# Reshaping a minibinder against a Nudix hydrolase domain-containing protein

The starting design was a helical minibinder of 88 residues, set against a Nudix hydrolase domain-containing protein.

Target sequence: MAIALSCGLVLLNEDAEILLAHATETRHWDIPKGAPEPGESDREAALRETREETGLVLAPHTLIELGRFALRRGKDVHLFATRLRRADISLNALICTSMFASYHSGRLIPEMDAYRWASADDVPHYASQSLARLFAVALPLAEIHARLLAAGR

Starting binder sequence: MDDEERERQDAAARVRVEEAREALASPVPLSEAELQRMFDELRAILNEVAMAGGEEELAQALRRLLYLALRQEMEAAARERARRQGLQ

Predicted starting complex, target first:
Amino acid sequence: MAIALSCGLVLLNEDAEILLAHATETRHWDIPKGAPEPGESDREAALRETREETGLVLAPHTLIELGRFALRRGKDVHLFATRLRRADISLNALICTSMFASYHSGRLIPEMDAYRWASADDVPHYASQSLARLFAVALPLAEIHARLLAAGR
Amino acid sequence: MDDEERERQDAAARVRVEEAREALASPVPLSEAELQRMFDELRAILNEVAMAGGEEELAQALRRLLYLALRQEMEAAARERARRQGLQ
Repeated sequence: MAIALSCGLVLLNEDAEILLAHATETRHWDIPKGAPEPGESDREAALRETREETGLVLAPHTLIELGRFALRRGKDVHLFATRLRRADISLNALICTSMFASYHSGRLIPEMDAYRWASADDVPHYASQSLARLFAVALPLAEIHARLLAAGR
Repeated sequence: MDDEERERQDAAARVRVEEAREALASPVPLSEAELQRMFDELRAILNEVAMAGGEEELAQALRRLLYLALRQEMEAAARERARRQGLQ
């Protein structure tokens, strides 16, 4: 029995809002995440997926580890977190360089095509049910934010 | 940045947008290296415009050109792979 693993990044701003990216041609918004590549640590995978899906380049030492969680049957996530001020990035400057063939046209398009800050109250309206449950139950955004502040972030 | 400086920045970005659009629409395809340099340049301009609070329409135009350049680069790379494998 194999459990699929994704490594992802919880990016919070000073108001404890989370950065979400819209998966192109779907209804879902997600955190940057994906499977580790051979020879890559989970922290390295989370950083690479963040760079590929948002263009943000973050230093490994700025991340705190949140742990490994069951997202749904057959799927785990290993999560890290960091904190940025809203003024330090512009959502309009974020870009996804990971491309796929459009389900409608067959042409190459980015995997993520829009970005937003989402409050804890907004997360259930944008994220999948499994991701929303994770942040409602196991990892409340306010608790992650407090941990980041305690770590000097 | 004051309004006059931001407006000059946006105007310069618009000129670069038109130049890039013309180059990407040319019947003579750009090389992979030319497309990579264009992508890097346009991305830097997008970041400057977006961080300075420039016009949203301009930022959107820059994003569209970035994706067009990336798509052309990926298509060029795929053609080169097929050529090396004998798949024309």

The binder's second and third helices lay across a mostly looped stretch of the target, from Ile89 to Met99. Binder residues Phe39, Arg43, Leu66 and Tyr67 surrounded target Ile95, while binder Arg63 and Tyr67 made hydrogen bonds to the target backbone. Farther along, the third helix reached a target strand bearing Arg107 and Leu108.

All structures and binding effects here were predicted by a model, and experiments might show something different. Each round made one replacement in the parent sequence, meaning the best design up to that point.

## 1. Methionine 51 to tryptophan

Binder Met51, on the second helix, rested against target Ile89 and Ser90. With tryptophan in its place, predicted affinity fell, and the parent sequence was kept. The variant could not be placed reliably on the target. The rigid indole ring may have been too bulky for a spot that accommodated a flexible chain.

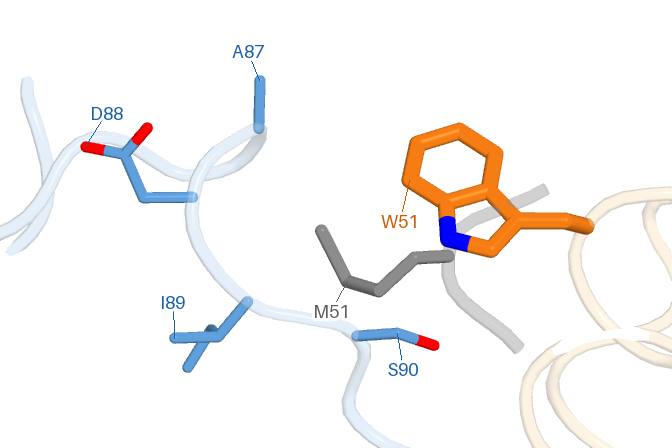
Methionine 51 to tryptophan, laid onto the parent's pose near target Ile89 and Ser90, with the old side chain gray, the new one orange and target residues blue. Here and below, any dashes link polar atoms that lie close in one sampled model; some don't hold up in repeat predictions, and the text doesn't count them.

## 2. Leucine 46 to alanine

Binder Leu46, also on the second helix, packed against target Ala93. Predicted affinity for the alanine variant went down, so leucine stayed. No dependable bound structure emerged, but a lone methyl group probably could not span the distance that leucine had covered.

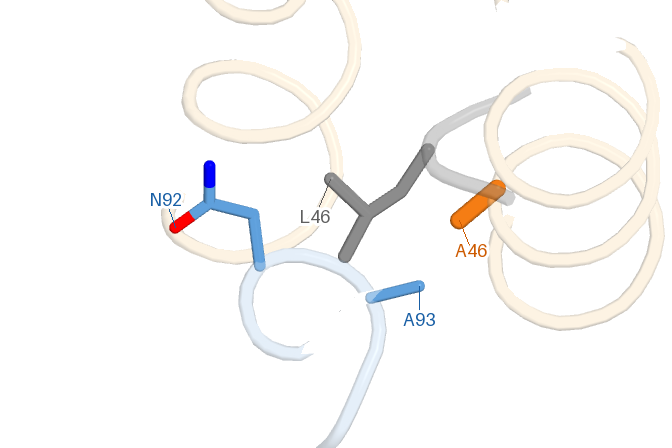
Leucine 46 to alanine, beside target Asn92 and Ala93.

## 3. Leucine 66 to tyrosine

Next came tyrosine in place of binder Leu66, which touched target Ile95 from the third helix. It hurt modelled binding and was dropped. The binding arrangement became uncertain, perhaps because a large ring crowded the residues gathered around that isoleucine.

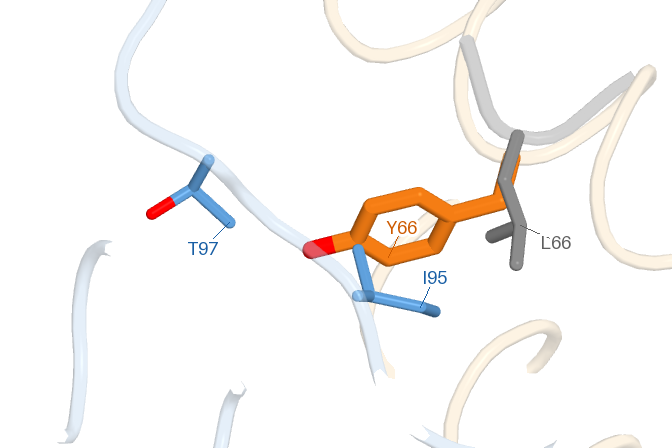
Leucine 66 to tyrosine, beside target Ile95 and Thr97.

## 4. Alanine 59 to isoleucine

Binder Ala59, on the third helix, only grazed target Asn92. When isoleucine was modelled there, it came out far ahead of the parent sequence and was carried forward. Ile59 packed against that asparagine, although binder Phe39 lost its contact with target Ile95. The larger side chain probably filled space that alanine had left open.

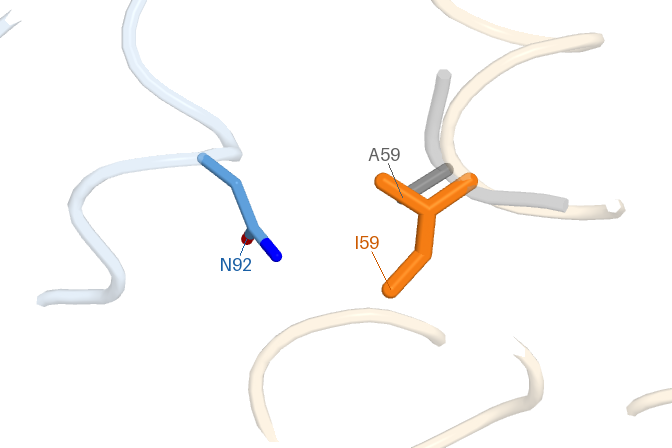
Alanine 59 to isoleucine, beside target Asn92.

## 5. Arginine 63 to asparagine

From the third helix, binder Arg63 made hydrogen bonds to the backbone of target Asn92 and Leu94. The asparagine variant behaved as a severely compromised binder in the prediction and was set aside. Its placement was unresolved. Asparagine can donate hydrogen bonds too, but it was probably too short to reach the same backbone oxygens.

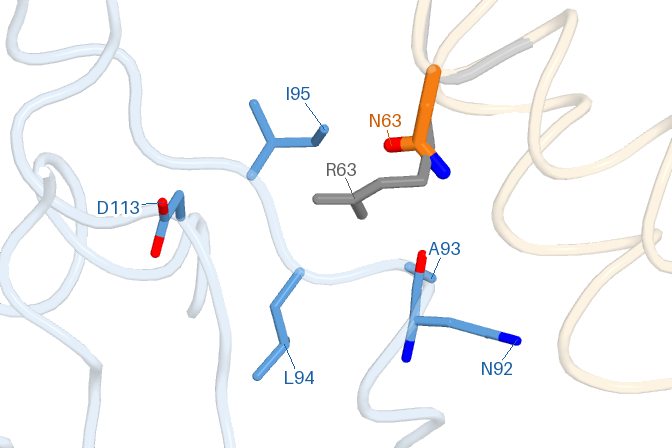
Arginine 63 to asparagine, laid onto the parent's pose near target Asn92, Leu94 and Asp113.

## 6. Tyrosine 67 to arginine

Binder Tyr67, on the third helix, lay against target Ile95, Met99 and Pro110 and hydrogen-bonded to the backbone of target Cys96. When it became arginine, computed affinity fell steeply, and tyrosine was retained. The model settled on no clear complex. A flexible, charged chain was likely a poor substitute for a ring among these nonpolar neighbors.

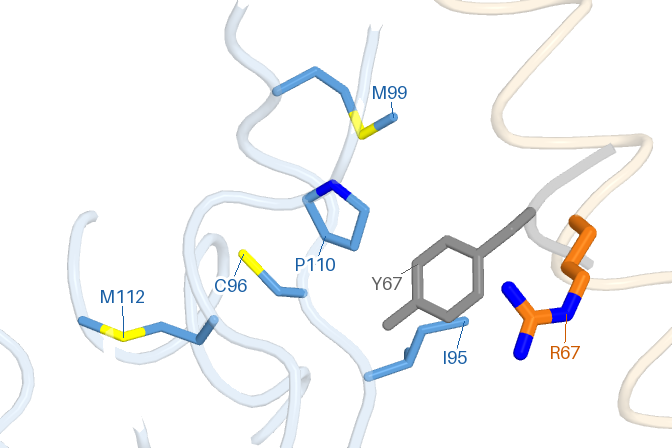
Tyrosine 67 to arginine, among target Ile95, Cys96, Met99 and Pro110.

## 7. Leucine 46 to tyrosine

In the current parent sequence, binder Leu46 touched both Ala93 and Ile95 of the target. Predicted affinity for the tyrosine variant went down sharply, leaving the parent unchanged. There was no trustworthy structure to inspect. Since alanine had also lost here, the site seemed to suit a nonpolar side chain of intermediate size.

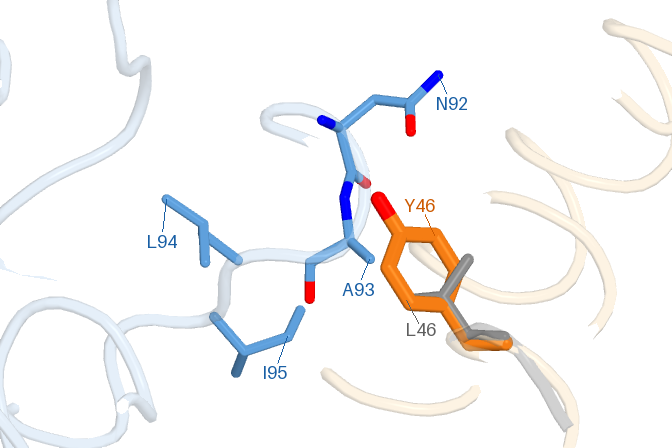
Leucine 46 to tyrosine, laid onto the parent's pose near target Ala93 and Ile95.

## 8. Tyrosine 67 to leucine

This round put leucine in place of binder Tyr67, with its nonpolar packing and its bond to the target backbone. The replacement hurt predicted binding and was not kept. Leu67 still touched target Ile95 and Pro110, but lacked the contact with Met99 and the hydrogen bond to Cys96. Retaining some packing may explain why it cost less than arginine.

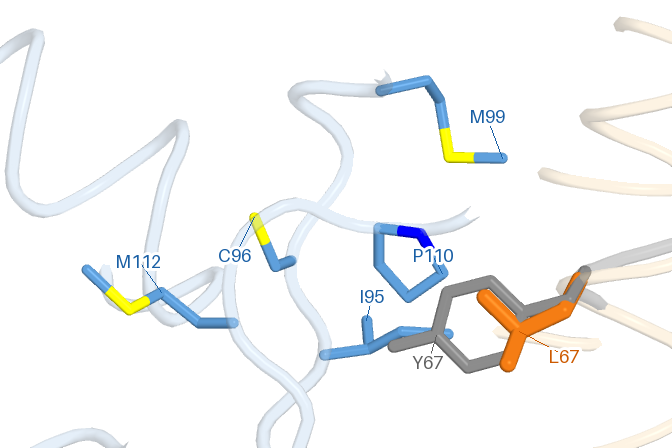
Tyrosine 67 to leucine, among target Ile95, Cys96, Met99 and Pro110.

## 9. Leucine 68 to glutamate

Binder Leu68, on the third helix, had no consistent contact with the target. With glutamate there, the design was predicted to come out well ahead, and it became the parent sequence. Glu68 formed a salt bridge with target Arg107. That arginine also lay near binder Arg71, so the negative charge may have both attracted the target and eased repulsion between the two positive side chains.

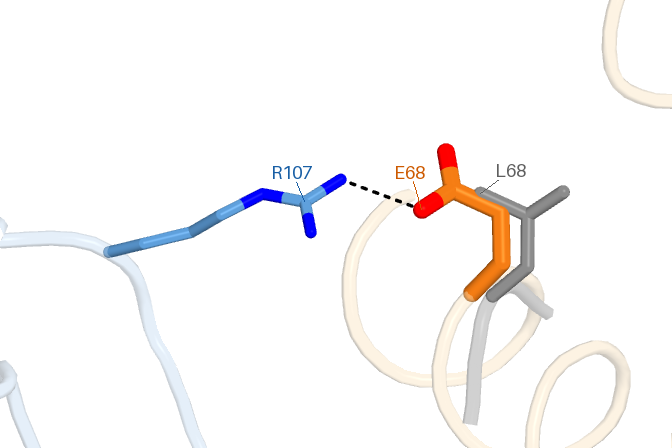
Leucine 68 to glutamate, beside target Arg107.

## 10. Isoleucine 59 to leucine

Binder Ile59 sat against target Asn92. The leucine variant behaved as a much weaker binder in the model, so isoleucine remained. Leu59 still packed on the asparagine, while binder Ala50 gained contact with target Ala93 and binder Tyr67 lost target Met99. Moving the side chain's branch point may have shifted the helices, though these contacts hardly explained so large a loss.

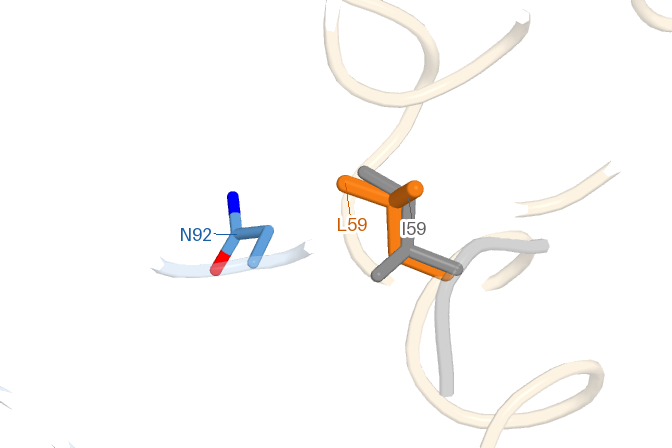
Isoleucine 59 to leucine, beside target Asn92.

## 11. Phenylalanine 39 to leucine

Binder Phe39, on the second helix, leaned on target Thr97. Once it was changed to leucine, expected affinity fell, and the replacement was discarded. Leu39 made no lasting target contact, and binder Leu70 parted from target Met99. The ring's greater reach apparently helped seat this side of the interface.

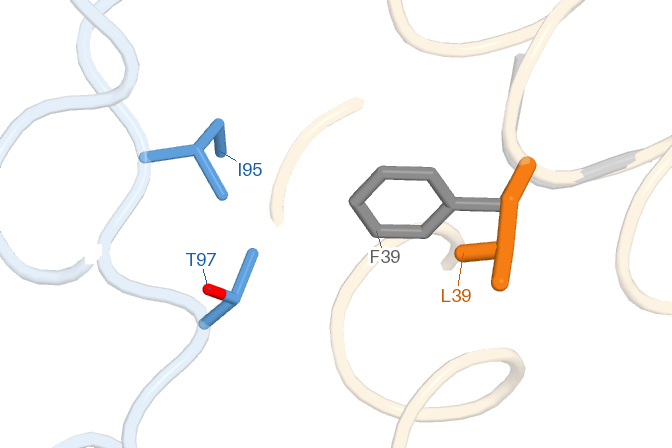
Phenylalanine 39 to leucine, beside target Ile95 and Thr97.

## 12. Arginine 43 to proline

By this point binder Arg43, on the second helix, merely brushed target Gly55. Predicted affinity for the proline variant dropped a long way, and arginine stayed. Pro43 had no regular partner on the target, and binder Tyr67 lost target Met99. Proline lacks the backbone hydrogen that a helix uses for bonding, so distortion of the helix was a likely cause.

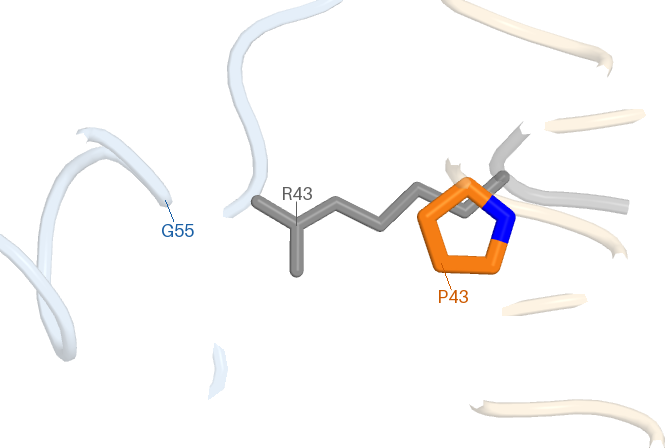
Arginine 43 to proline, near target Gly55.

## 13. Serine 26 to glycine

Glycine was then tried at binder Ser26, a loop residue that did not engage the target. It left predicted binding about the same, and the parent sequence stood. Gly26 made no sustained contact either, which probably explained the indifference.

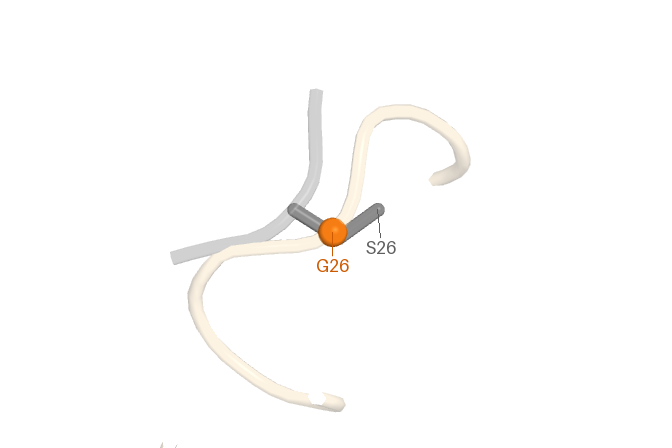
Serine 26 to glycine, with no target residue near enough to draw.

## 14. Isoleucine 59 to methionine

Binder Ile59, packed against target Asn92, was next replaced with methionine. The variant came out far behind the parent sequence in the prediction and was dropped. Met59 reached both Asn92 and Ala93 of the target, but binder Met51 lost target Ile89 and Ser90. Together with the alanine and leucine results, this suggested that isoleucine's compact shape, branched near the backbone, filled the space with the least disruption to the overall fit.

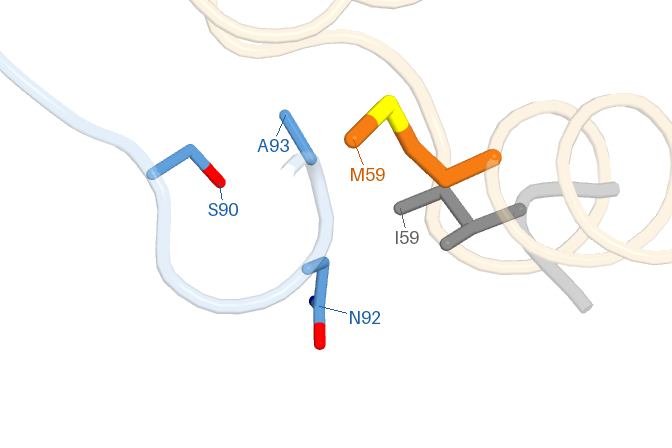
Isoleucine 59 to methionine, near target Ser90, Asn92 and Ala93.

## 15. Methionine 51 to lysine

In the parent sequence, binder Met51 still covered target Ile89 and Ser90. The lysine variant behaved as a roughly equivalent binder in the model, and methionine was kept. Lys51 only skimmed the serine. Methionine's packing therefore seemed dispensable, with another flexible chain tolerated where tryptophan had not been.

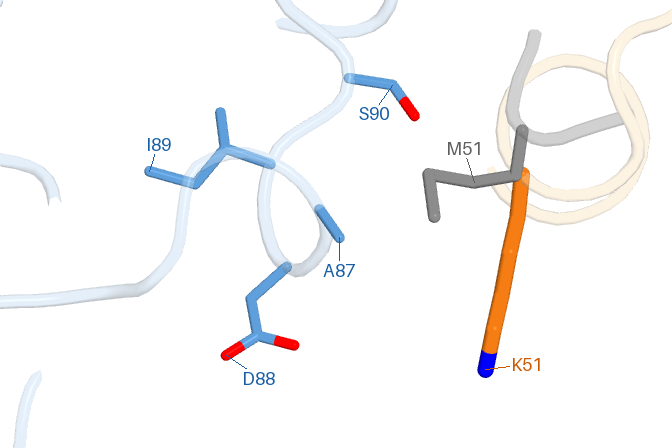
Methionine 51 to lysine, near target Asp88, Ile89 and Ser90.

## 16. Arginine 43 to glutamine

Binder Arg43, with its faint contact to target Gly55, was changed to glutamine. Computed affinity fell, and the parent sequence was retained. Gln43 lightly touched target Ile95, and binder Tyr67 again lost target Met99. Glutamine suits helices, which may explain why it did less harm than proline. Arginine's length or charge may also have mattered, though its contacts did not show how.

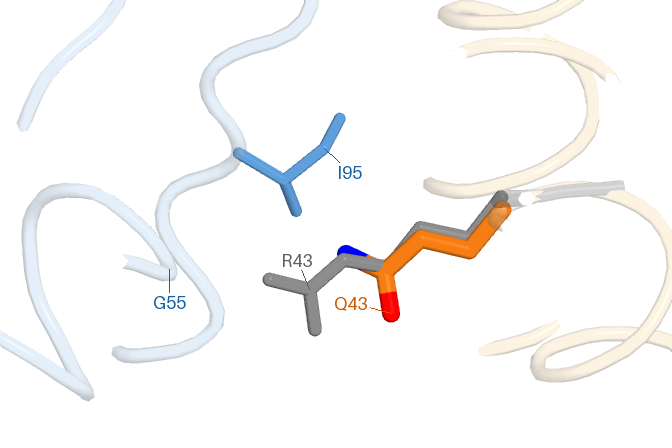
Arginine 43 to glutamine, near target Gly55 and Ile95.

## 17. Arginine 71 to glutamine

Binder Arg71, on the third helix, packed against target Arg107 despite their like charges. It also touched target Leu108 and hydrogen-bonded to its backbone. Predicted affinity for the glutamine variant went down, so arginine remained. Gln71 kept the backbone bond and added a hydrogen bond to target Arg107, but lost the packing on both residues. That packing perhaps outweighed any repulsion, particularly with binder Glu68 nearby.

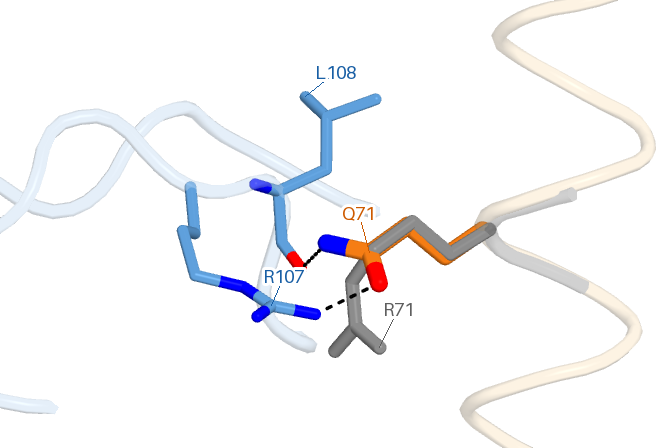
Arginine 71 to glutamine, beside target Arg107 and Leu108.

## 18. Leucine 66 to threonine

Threonine was tried in place of binder Leu66, which rested on target Ile95. It helped predicted binding and entered the parent sequence. Thr66 preserved that contact, and binder Arg43 now packed on the same isoleucine. Given the loss with tyrosine, a smaller side chain here may have let its neighbors close in around the target.

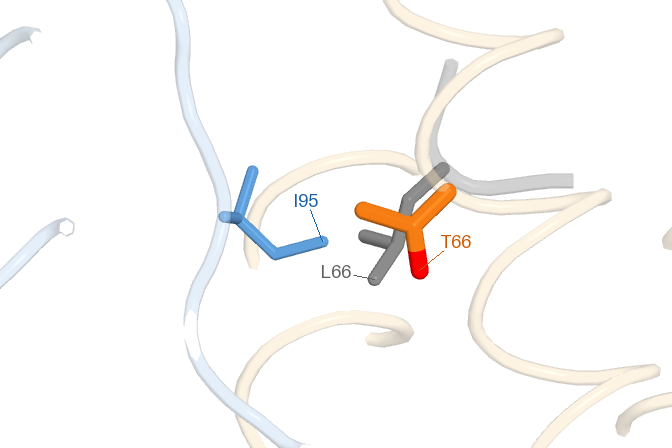
Leucine 66 to threonine, beside target Ile95.

## The resulting design

The best design combined alanine 59 to isoleucine, leucine 68 to glutamate and leucine 66 to threonine, and was predicted to bind far better than the start.

Final binder sequence: MDDEERERQDAAARVRVEEAREALASPVPLSEAELQRMFDELRAILNEVAMAGGEEELIQALRRLTYEALRQEMEAAARERARRQGLQ

Its interface was modelled with confidence. Binder Phe39, Arg43, Leu46, Thr66 and Tyr67 enclosed target Ile95, while binder Leu70 and Met74 covered target Met99. The salt bridge from binder Glu68 was not among the final contacts, so that explanation for its benefit remained tentative.

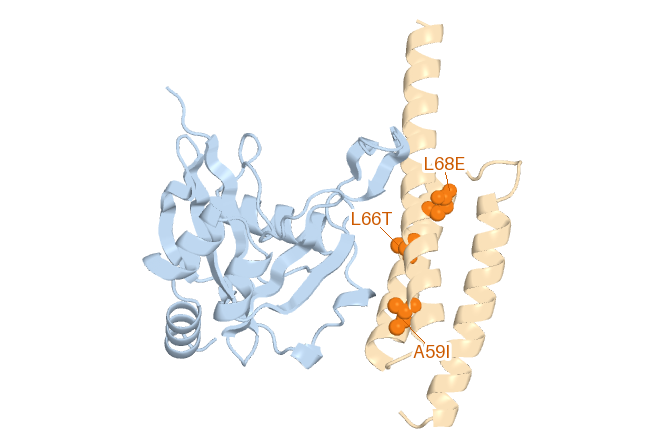
The final complex, with the target pale blue, the binder pale orange and the side chains that differ from the start as orange spheres.

## What this target wants from a binder

The predictions favored a close, uncrowded fit around target Ile95, with phenylalanine at binder position 39, arginine at 43, leucine at 46 and the smaller threonine at 66. Against target Asn92, they preferred isoleucine at binder position 59, even over similar nonpolar residues.

They also favored side chains that reached the target backbone: binder Arg63, Tyr67 and Arg71, the last two supplying packing as well. Glutamate was preferred to leucine at binder position 68, near target Arg107.

Within the binder, the predictions argued against large rings at 46, 51 and 66, proline at 43, arginine at 67, and the shorter side chains tried at 39, 43, 46, 63, 67 and 71. Glycine at 26 and lysine at 51 were tolerated without a predicted gain.